# Designing a minibinder against a DUF3828 domain-containing protein

The target is a DUF3828 domain-containing protein from *Sphingomonas*.

Target sequence: MILFLLAAAAAQPAAETPRAFMQHLYASYRVRDYSPFDHPDRVFAPRLAAALAEDSKLANGEVGYLDGDPVCQCQDTAGMRATVVKVSQRDARNAVVEVSIGFTGDKPRKARFSLERGGSEWRIADVSSADEPSLLRAVEESNRKQRRKH

Starting minibinder, the first reference: MEIVAIVLRSVDEDGNARYAAYVRDEDGRVKRYFFLRTPSGELEFLRISPYYISEESLEALRR

Here is the predicted structure of the unmutated complex.
């Protein structure tokens, strides 16, 4: 009986963890000119991806609400180093990852990434920082205001 | 506190101008303060972005 339980646990498929998802995402920055917006469906959960896409569309060639890359919290990625400092997984489909993001000669900044799993893969559902409690809410509010002008 | 640059981002059809002021704090960190200026000259603060920008990119803005 005990052997069957151990065997079942050992046979469970290896799923990407919230930590590994964020680590792989930051490893992508080793490639020159990488942007999470190259393939936003691989990085952002559907609701956040849609909000960011609408922000870009409403900006119509100008700069919208988003003025940089929310994953690195930056406009420039040179010298960026990111370290996962805390992982809190609420359930099988929801986690929060806190990341310390540093740039050469600058104080580190912290961001919290709310992750959700749809199907087999983690995606960023929201981003929180000291100056912006929820990227999702801020962009959705900005989109609402901009739609009223159009 | 030091204003390093002010960049005009857009002017809408009502004449409202949207600016980003790049401000360096006492710790040397640069943040962007977004504000709107109405045609009558009134200023409205919009938000702050703390996103990192390199000194090289800042220097390019000042030219």
């Amino acid at each position: 009986m005990i052997l069957f339980l151990l065997a079942a646990a050992a046979a469970q498929p290896a799923a990407e963890t919230p930590r590994a998802f964020m680590q792989h995402l930051y490893a992508s920055y080793r490639v020159r000119d990488y942007s999470p917006f190259d393939h936003p469906d691989r990085v952002f959960a559907p609701r956040l991806a849609a909000a960011l896409a609408e922000d870009s569309k409403l900006a119509n060639g100008e700069v919208g609400y988003l003025d940089g890359d929310p994953v690195c919290q930056c406009q420039d990625t040179a010298g960026m180093r990111a370290t996962v400092v805390k992982v809190s997984q609420r359930d099988a489909r929801n986690a929060v990852v806190e990341v310390s993001i540093g740039f050469t000669g600058d104080k580190p900044r912290k961001a919290r990434f709310s992750l959700e799993r749809g199907g087999s893969e983690w995606r960023i559902a929201d981003v929180s920082s000291a100056d912006e409690p929820s990227l999702l809410r801020a962009v959705e509010e900005s989109n609402r205001k901009q739609r009223r002008k159009h | 506190m030091e204003i390093v640059a002010i960049v005009l981002r857009s002017v809408d059809e009502d004449g409202n101008a949207r600016y980003a002021a790049y401000v360096r704090d006492e710790d040397g960190r640069v943040k962007r303060y977004f504000f709107l200026r109405t045609p009558s000259g009134e200023l409205e603060f919009l938000r702050i972005s703390p996103y990192y920008i390199s000194e090289e990119s800042l220097e390019a803005l000042r030219r």

Every structure and every binding outcome described here was computed, not measured in a laboratory.

## Arg9, Arg32 and the target's acidic loop

The first variant combined R9E and R32N, on neighboring strands of the binder, with I53N in a loop. Computed for the three together: much weaker binding to the target. In the reference, the binder's Arg9 lay against the target's Val63 and hydrogen-bonded to the backbone of Gly64, Arg32 formed a salt bridge with Asp67, and Ile53 made slight contact with Gln75 and Asp76. The model gave no dependable placement for the replacements. Losing the positive charge opposite Asp67 probably hurt, but the three effects cannot be separated. The reference was unchanged.

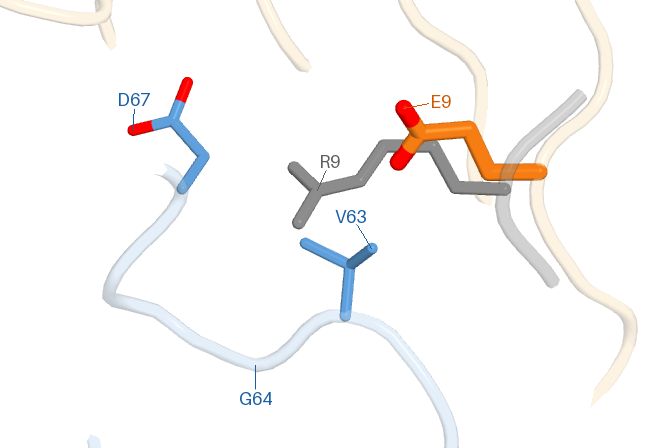
Close-up of R9E, with the old side chain in gray, the new one in orange and the target's Val63, Gly64 and Asp67 in blue. These views use one predicted model apiece and draw its polar contacts as dashes; a bond that most other predictions lack is treated as absent in the text.

The next variant carried R32W alone, on strand 3. Against the reference, it was predicted to lose on affinity. Arg32 had paired with the target's Asp67 and lain along Gln75; Trp32 kept only a light touch on Gln75. The binder's Arg47 picked up a salt bridge with Asp67, but Asp27 lost its own with Lys107. A likely reason is that tryptophan, though large, carries no charge to offer an acid. Arg32 stayed.

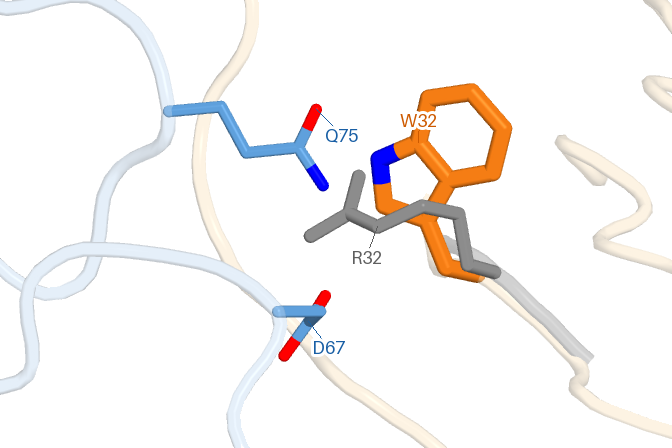
Close-up of R32W beside the target's Asp67 and Gln75.

Another variant joined Y22Q on strand 2, R32I on strand 3 and I53V in the loop. In silico, this set should lower affinity for the target by a large margin. Tyr22 had only brushed Gln75, and Ile53 had touched Gln75 and Asp76 lightly, so Arg32 had the most to lose. Isoleucine cannot replace its charge pairing with Asp67, which may explain part of the drop. No reliable pose emerged to show more, and none of the three was kept.

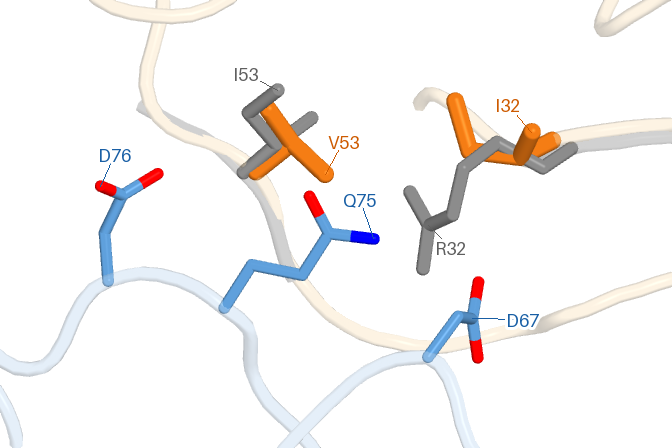
Close-up of R32I and I53V near the target's Asp67, Gln75 and Asp76.

## The loop from Tyr51 to Ile53

This variant brought together F34Y on strand 3, R47K on strand 4 and Y51R in the following loop. Its predicted binding underperformed the reference by a wide margin. Phe34 had packed against the target's Asp67. Arg47 had covered Tyr65 and hydrogen-bonded to its backbone. Tyr51 had the broadest contact, spanning Leu66, Gly68, Asp69, Pro70, Gln73 and Cys74. Arginine lacks tyrosine's aromatic ring, a plausible loss on that surface, but the new contacts were not confidently modelled and the blame cannot be divided. All three were dropped.

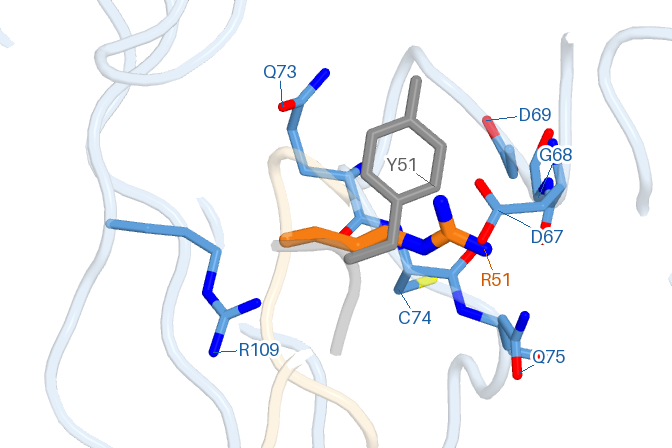
Close-up of Y51R, laid onto the earlier design's pose, among target residues including Asp67, Gly68, Asp69, Gln73 and Cys74.

Y52E was then tried by itself. Due to this replacement, the interaction was predicted to be badly undermined. The backbone of Tyr52 had paired with the backbones of the target's Gln73 and Gln75, while its side chain packed among Cys74, Asp76, Phe103 and Asp106. Glutamate gives up the aromatic ring and brings negative charge close to two aspartates, a probable source of repulsion. Its own placement was uncertain. Tyr52 remained in the reference.

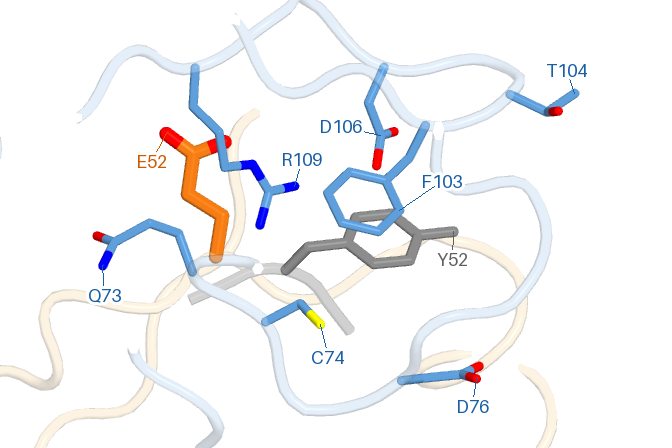
Close-up of Y52E near the target's Gln73, Cys74, Asp76, Phe103, Thr104, Asp106 and Arg109.

One residue further along, I53G was tested alone. For this variant, the model expected binding to fall sharply. Ile53 had made only slight contact with the target's Gln75 and Asp76, so lost contact alone hardly accounts for so large a drop. Glycine has no side chain and is unusually flexible, which may have loosened the loop, though with no trustworthy pose that remains a guess. Ile53 was retained.

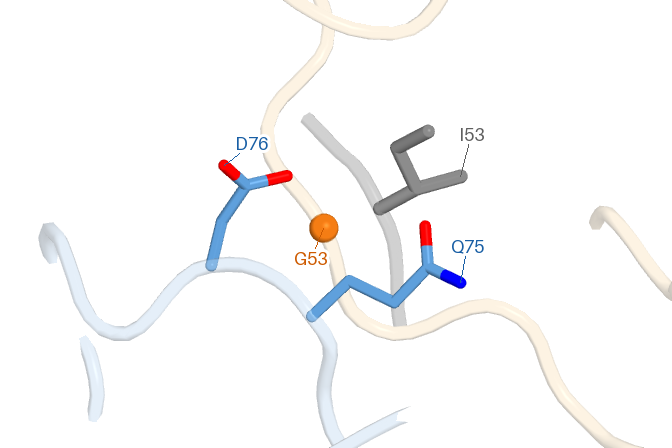
Close-up of I53G, laid onto the earlier design's pose, beside the target's Gln75 and Asp76.

## Asp67 and the turn at position 50

S10K on strand 1, R32Y on strand 3 and S49N on strand 4 came next as a set. Computed for the trio: weaker binding to the target. Lys10 stayed against the target's Glu62, as Ser10 had. Tyr32 exchanged the salt bridge with Asp67 for hydrogen bonds to its side chain and backbone, and packed on Asp67 and Gln75. Asn49 hydrogen-bonded to Asp67's backbone, where Ser49 had bonded to its side chain. The binder's Arg9 even gained a salt bridge with Asp67. These contacts do not explain the loss, and the reference stood.

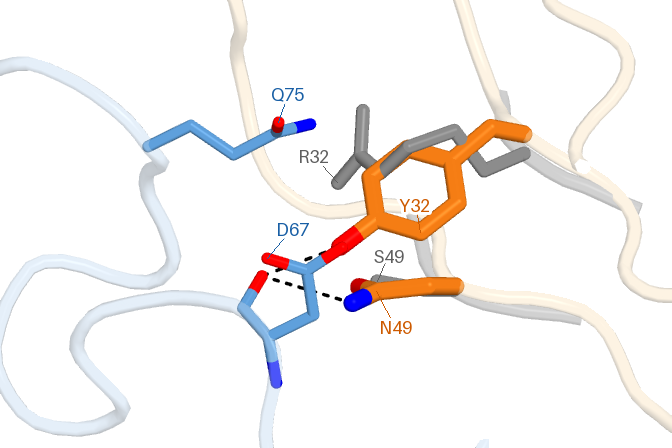
Close-up of R32Y and S49N around the target's Asp67 and Gln75.

The following variant changed only the loop residue at position 50, with P50H. Against the reference, it was predicted to win on affinity. Pro50 had packed on the target's Asp131, with its backbone hydrogen-bonded to Arg109. His50 kept that backbone bond and added a hydrogen bond to Gln73, while the packing on Asp131 disappeared. The binder's Ser49 and Tyr51 also gained packing on Asp67, although Arg32 lost its packing on Gln75. The gain may reflect histidine's polar side chain, which can hydrogen-bond where proline's cannot. P50H was carried forward into the new reference.

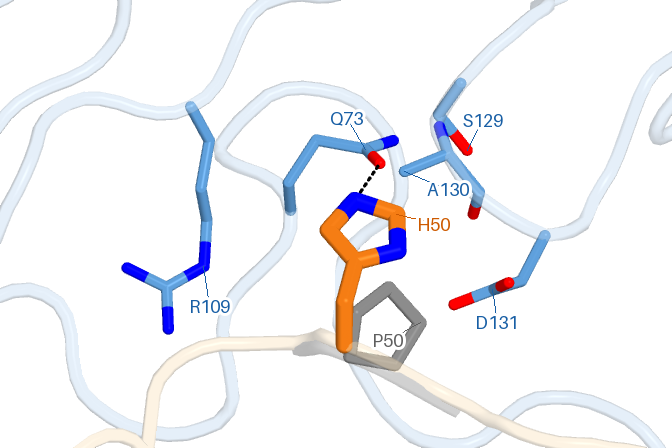
Close-up of P50H among the target's Gln73, Arg109, Ser129, Ala130 and Asp131.

## Strand positions 29 and 47

With His50 in place, D14Y in a loop, R29W on strand 3 and Y52R in the binding loop were combined. In silico, this variant should lower affinity for the target substantially. Position 14 had no steady contact before or after. Arg29 had bridged to the target's Asp106 and hydrogen-bonded to Lys107's backbone; Trp29 kept only packing on Arg109. Arg52 retained the backbone pairing with Gln73 and Gln75, and gained a salt bridge with Asp106 and a hydrogen bond to Ala78's backbone. Losing Arg29's charge is one plausible cost, but the replacements were not separated. None was adopted.

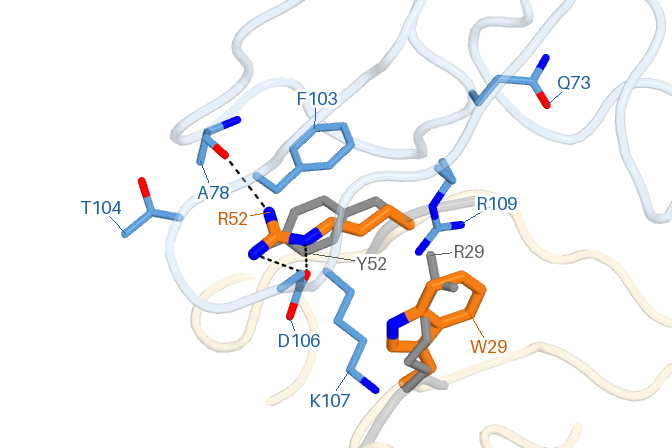
Close-up of Y52R and R29W near the target's Gln73, Ala78, Phe103, Thr104, Asp106, Lys107 and Arg109.

R47F was tested alone on strand 4. The variant's predicted binding fell far short of the reference. Arg47 had both packed on the target's Tyr65 and hydrogen-bonded to its backbone. Phe47 kept the packing but not the hydrogen bond, which its hydrocarbon side chain cannot make. The whole pose shifted as well, and the binder's Arg9 lost its hydrogen bond to Gly64's backbone. The missing polar contact is a reasonable, if partial, explanation. Arg47 stayed.

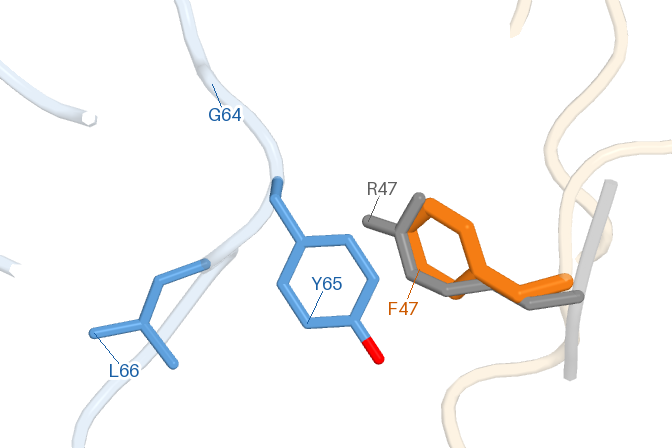
Close-up of R47F beside the target's Gly64, Tyr65 and Leu66.

## From the outer strands to the loop

A further variant paired R18A on strand 2 and R32E on strand 3 with S57D on the helix. Due to these replacements, the interaction was predicted to be severely undermined. Arg18 had sat near the target's like-charged Lys149, Arg32 had bridged to Asp67, and Ser57 had hydrogen-bonded to Asp76. R32E and S57D place acids where the reference faced aspartates, so repulsion is a likely contributor. No firm pose was available to test this, and the set was rejected.

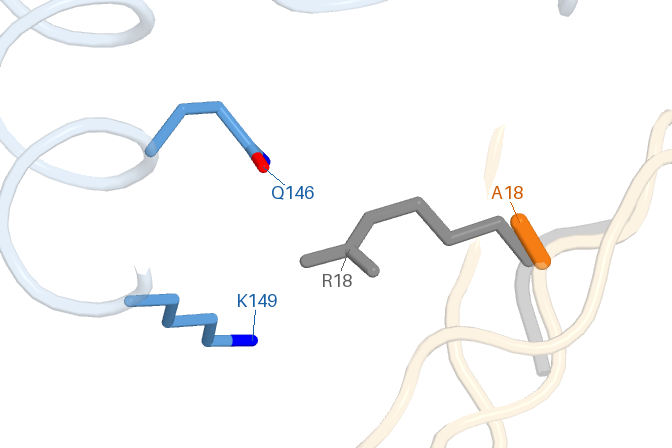
Close-up of R18A, laid onto the earlier design's pose, near the target's Gln146 and Lys149.

R9L on strand 1, F34Y on strand 3 and Y52H in the loop were then introduced together. For this variant, the model expected binding to rise. Leu9 retained only a faint touch on the target's Glu62 and Val63, giving up Arg9's hydrogen bond to Gly64's backbone. Tyr34 still packed on Asp67 and now hydrogen-bonded to it. His52 preserved the backbone pairing with Gln73 and Gln75, stayed against Cys74, Phe103 and Asp106, and hydrogen-bonded to Asp106. Those new polar contacts with two acids may have helped, but credit belongs to the set. All three joined His50 in the new reference.

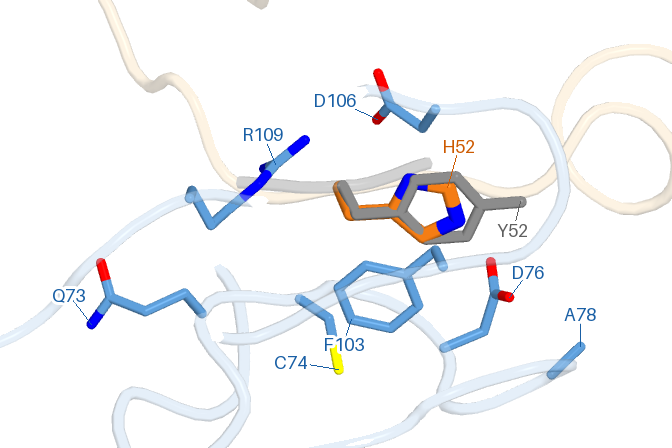
Close-up of Y52H among the target's Gln73, Cys74, Asp76, Ala78, Phe103, Asp106 and Arg109.

E13R in a loop was next combined with L43Y and I48T on strand 4. Computed for this combination: essentially unaltered binding to the target. None of the original residues had a steady target contact. Arg13 hydrogen-bonded to Lys149's backbone, Thr48 grazed Asp131, and Tyr43 reached nothing consistently. Meanwhile, His50 lost its packing on Asp131. The small changes may have offset one another or mattered little. The reference was left as it was.

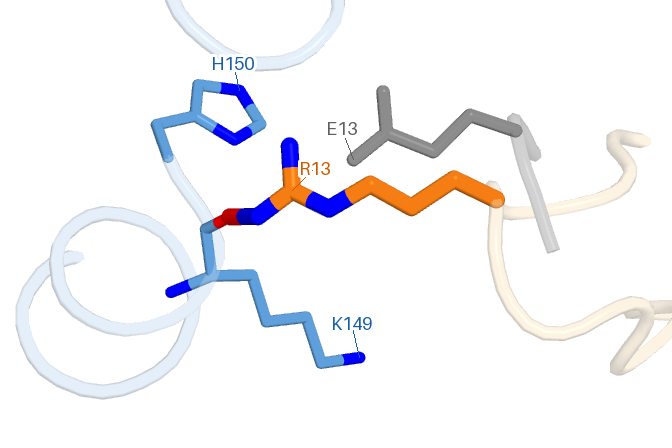
Close-up of E13R near the target's Lys149 and His150.

## The loop and its surroundings

L9Y on strand 1 was joined with H50R and Y51Q in the loop. Against the reference, this variant was predicted to lose heavily on affinity. Tyr9 packed on the target's Val63, and Arg50 kept its backbone bond to Arg109 while gaining a salt bridge with Asp131. Gln51 held on to Gly68, Gln73 and Cys74 and hydrogen-bonded to Asp69's backbone, but no longer covered Leu66 or Pro70. Losing tyrosine's aromatic ring could outweigh the added polar contacts, though the set cannot prove it. The previous residues were restored.

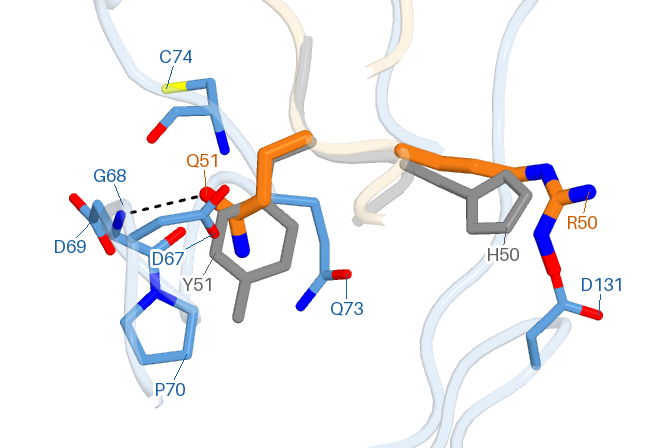
Close-up of Y51Q and H50R near the target's Asp67, Gly68, Asp69, Pro70, Gln73, Cys74 and Asp131.

I53M was tested alone in the same loop. In silico, it should lower affinity for the target. Met53 made the same slight contacts with the target's Gln75 and Asp76 as Ile53, so the contacts do not explain the loss. Methionine's longer, more flexible side chain may suit the loop less well. Ile53 was kept.

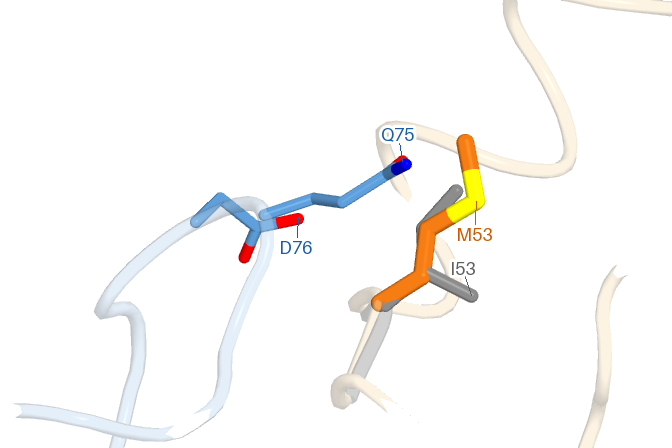
Close-up of I53M beside the target's Gln75 and Asp76.

E13R was also examined by itself. The variant's predicted binding paralleled that of the reference. Neither Glu13 nor Arg13 held a steady contact with the target, which fits the lack of effect: even a reversal of charge matters little where nothing is close by. Glu13 remained.

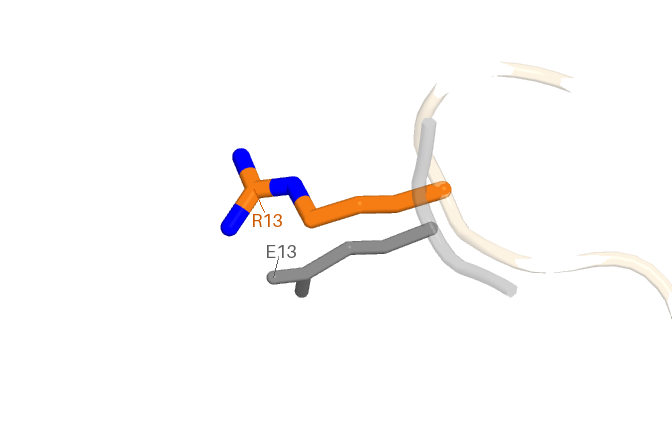
Close-up of E13R, with no target residue close enough to be drawn.

Another loop variant combined H50E, Y51A and H52R. Due to these three replacements, the interaction was predicted to be severely undermined. His50 had packed on the target's Asp131, Tyr51 had covered the surface from Leu66 to Cys74, and His52 had hydrogen-bonded to Asp106. Alanine removes nearly all of tyrosine's side chain, so lost contact at position 51 is a likely factor. The new pose was too uncertain to apportion the damage, and the reference did not change.

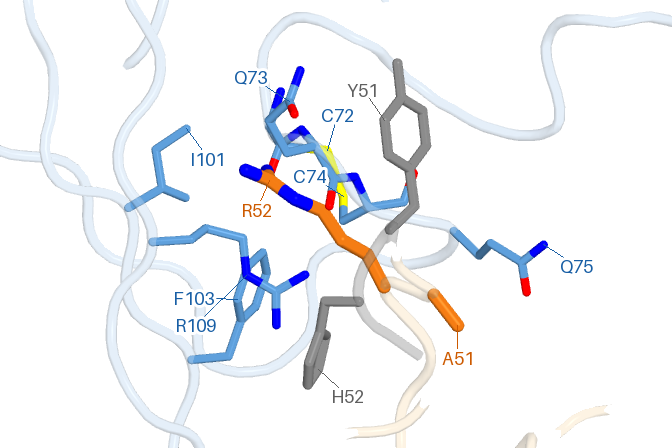
Close-up of H52R and Y51A, laid onto the earlier design's pose, near target residues including Gln73, Cys74, Phe103 and Arg109.

The best design overall therefore carried R9L, F34Y, P50H and Y52H, and was predicted to bind far better than the starting minibinder.

Final sequence: MEIVAIVLLSVDEDGNARYAAYVRDEDGRVKRYYFLRTPSGELEFLRISHYHISEESLEALRR

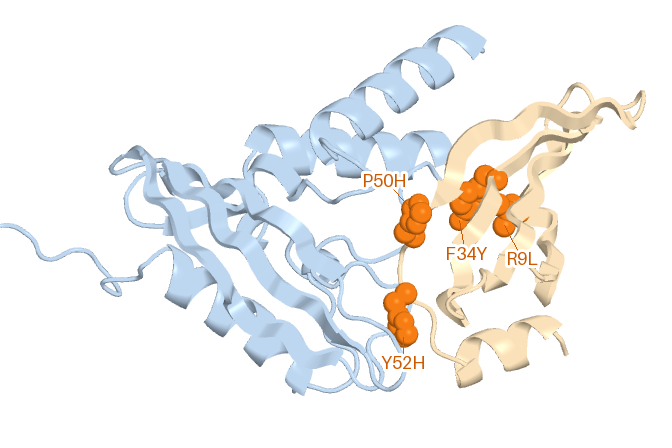
The whole final complex, with the target in pale blue, the binder in pale orange and the side chains that differ from the start as orange spheres.

## What this target wants from a binder

The predictions favor a binder that meets the target's acidic surface with positive or hydrogen-bonding side chains and lays aromatic residues along the stretch from Leu66 to Cys74.

On the strands, Arg32 is best kept opposite Asp67: tryptophan alone was worse, and every other replacement there lost within a set. Arg47 should stay too, since phenylalanine kept the packing on Tyr65 but not the hydrogen bond. Arg29, which bridges to Asp106, deserves caution, though its only replacement was tested in company. Tyr34 and Leu9 came in with a winning set, so their separate value is unknown.

In the loop, histidine at position 50 has the clearest support, having won alone. Its hydrogen bond to Gln73 was absent from the final model, however, so the reason is less certain than the result. Tyr51 looks important for its broad contact; arginine, glutamine and alanine all accompanied large losses, but never alone. Position 52 appears to want an aromatic ring that tolerates nearby acids, with histidine predicted to work as part of a set. Isoleucine is the safest choice at position 53, even though its contacts do not show why.

Acidic side chains facing Asp67, Asp76, Asp106 or Asp131 are best avoided. Y52E showed this most directly; the other cases were mixed with further changes. Position 13 seems free to vary, but offers little to gain.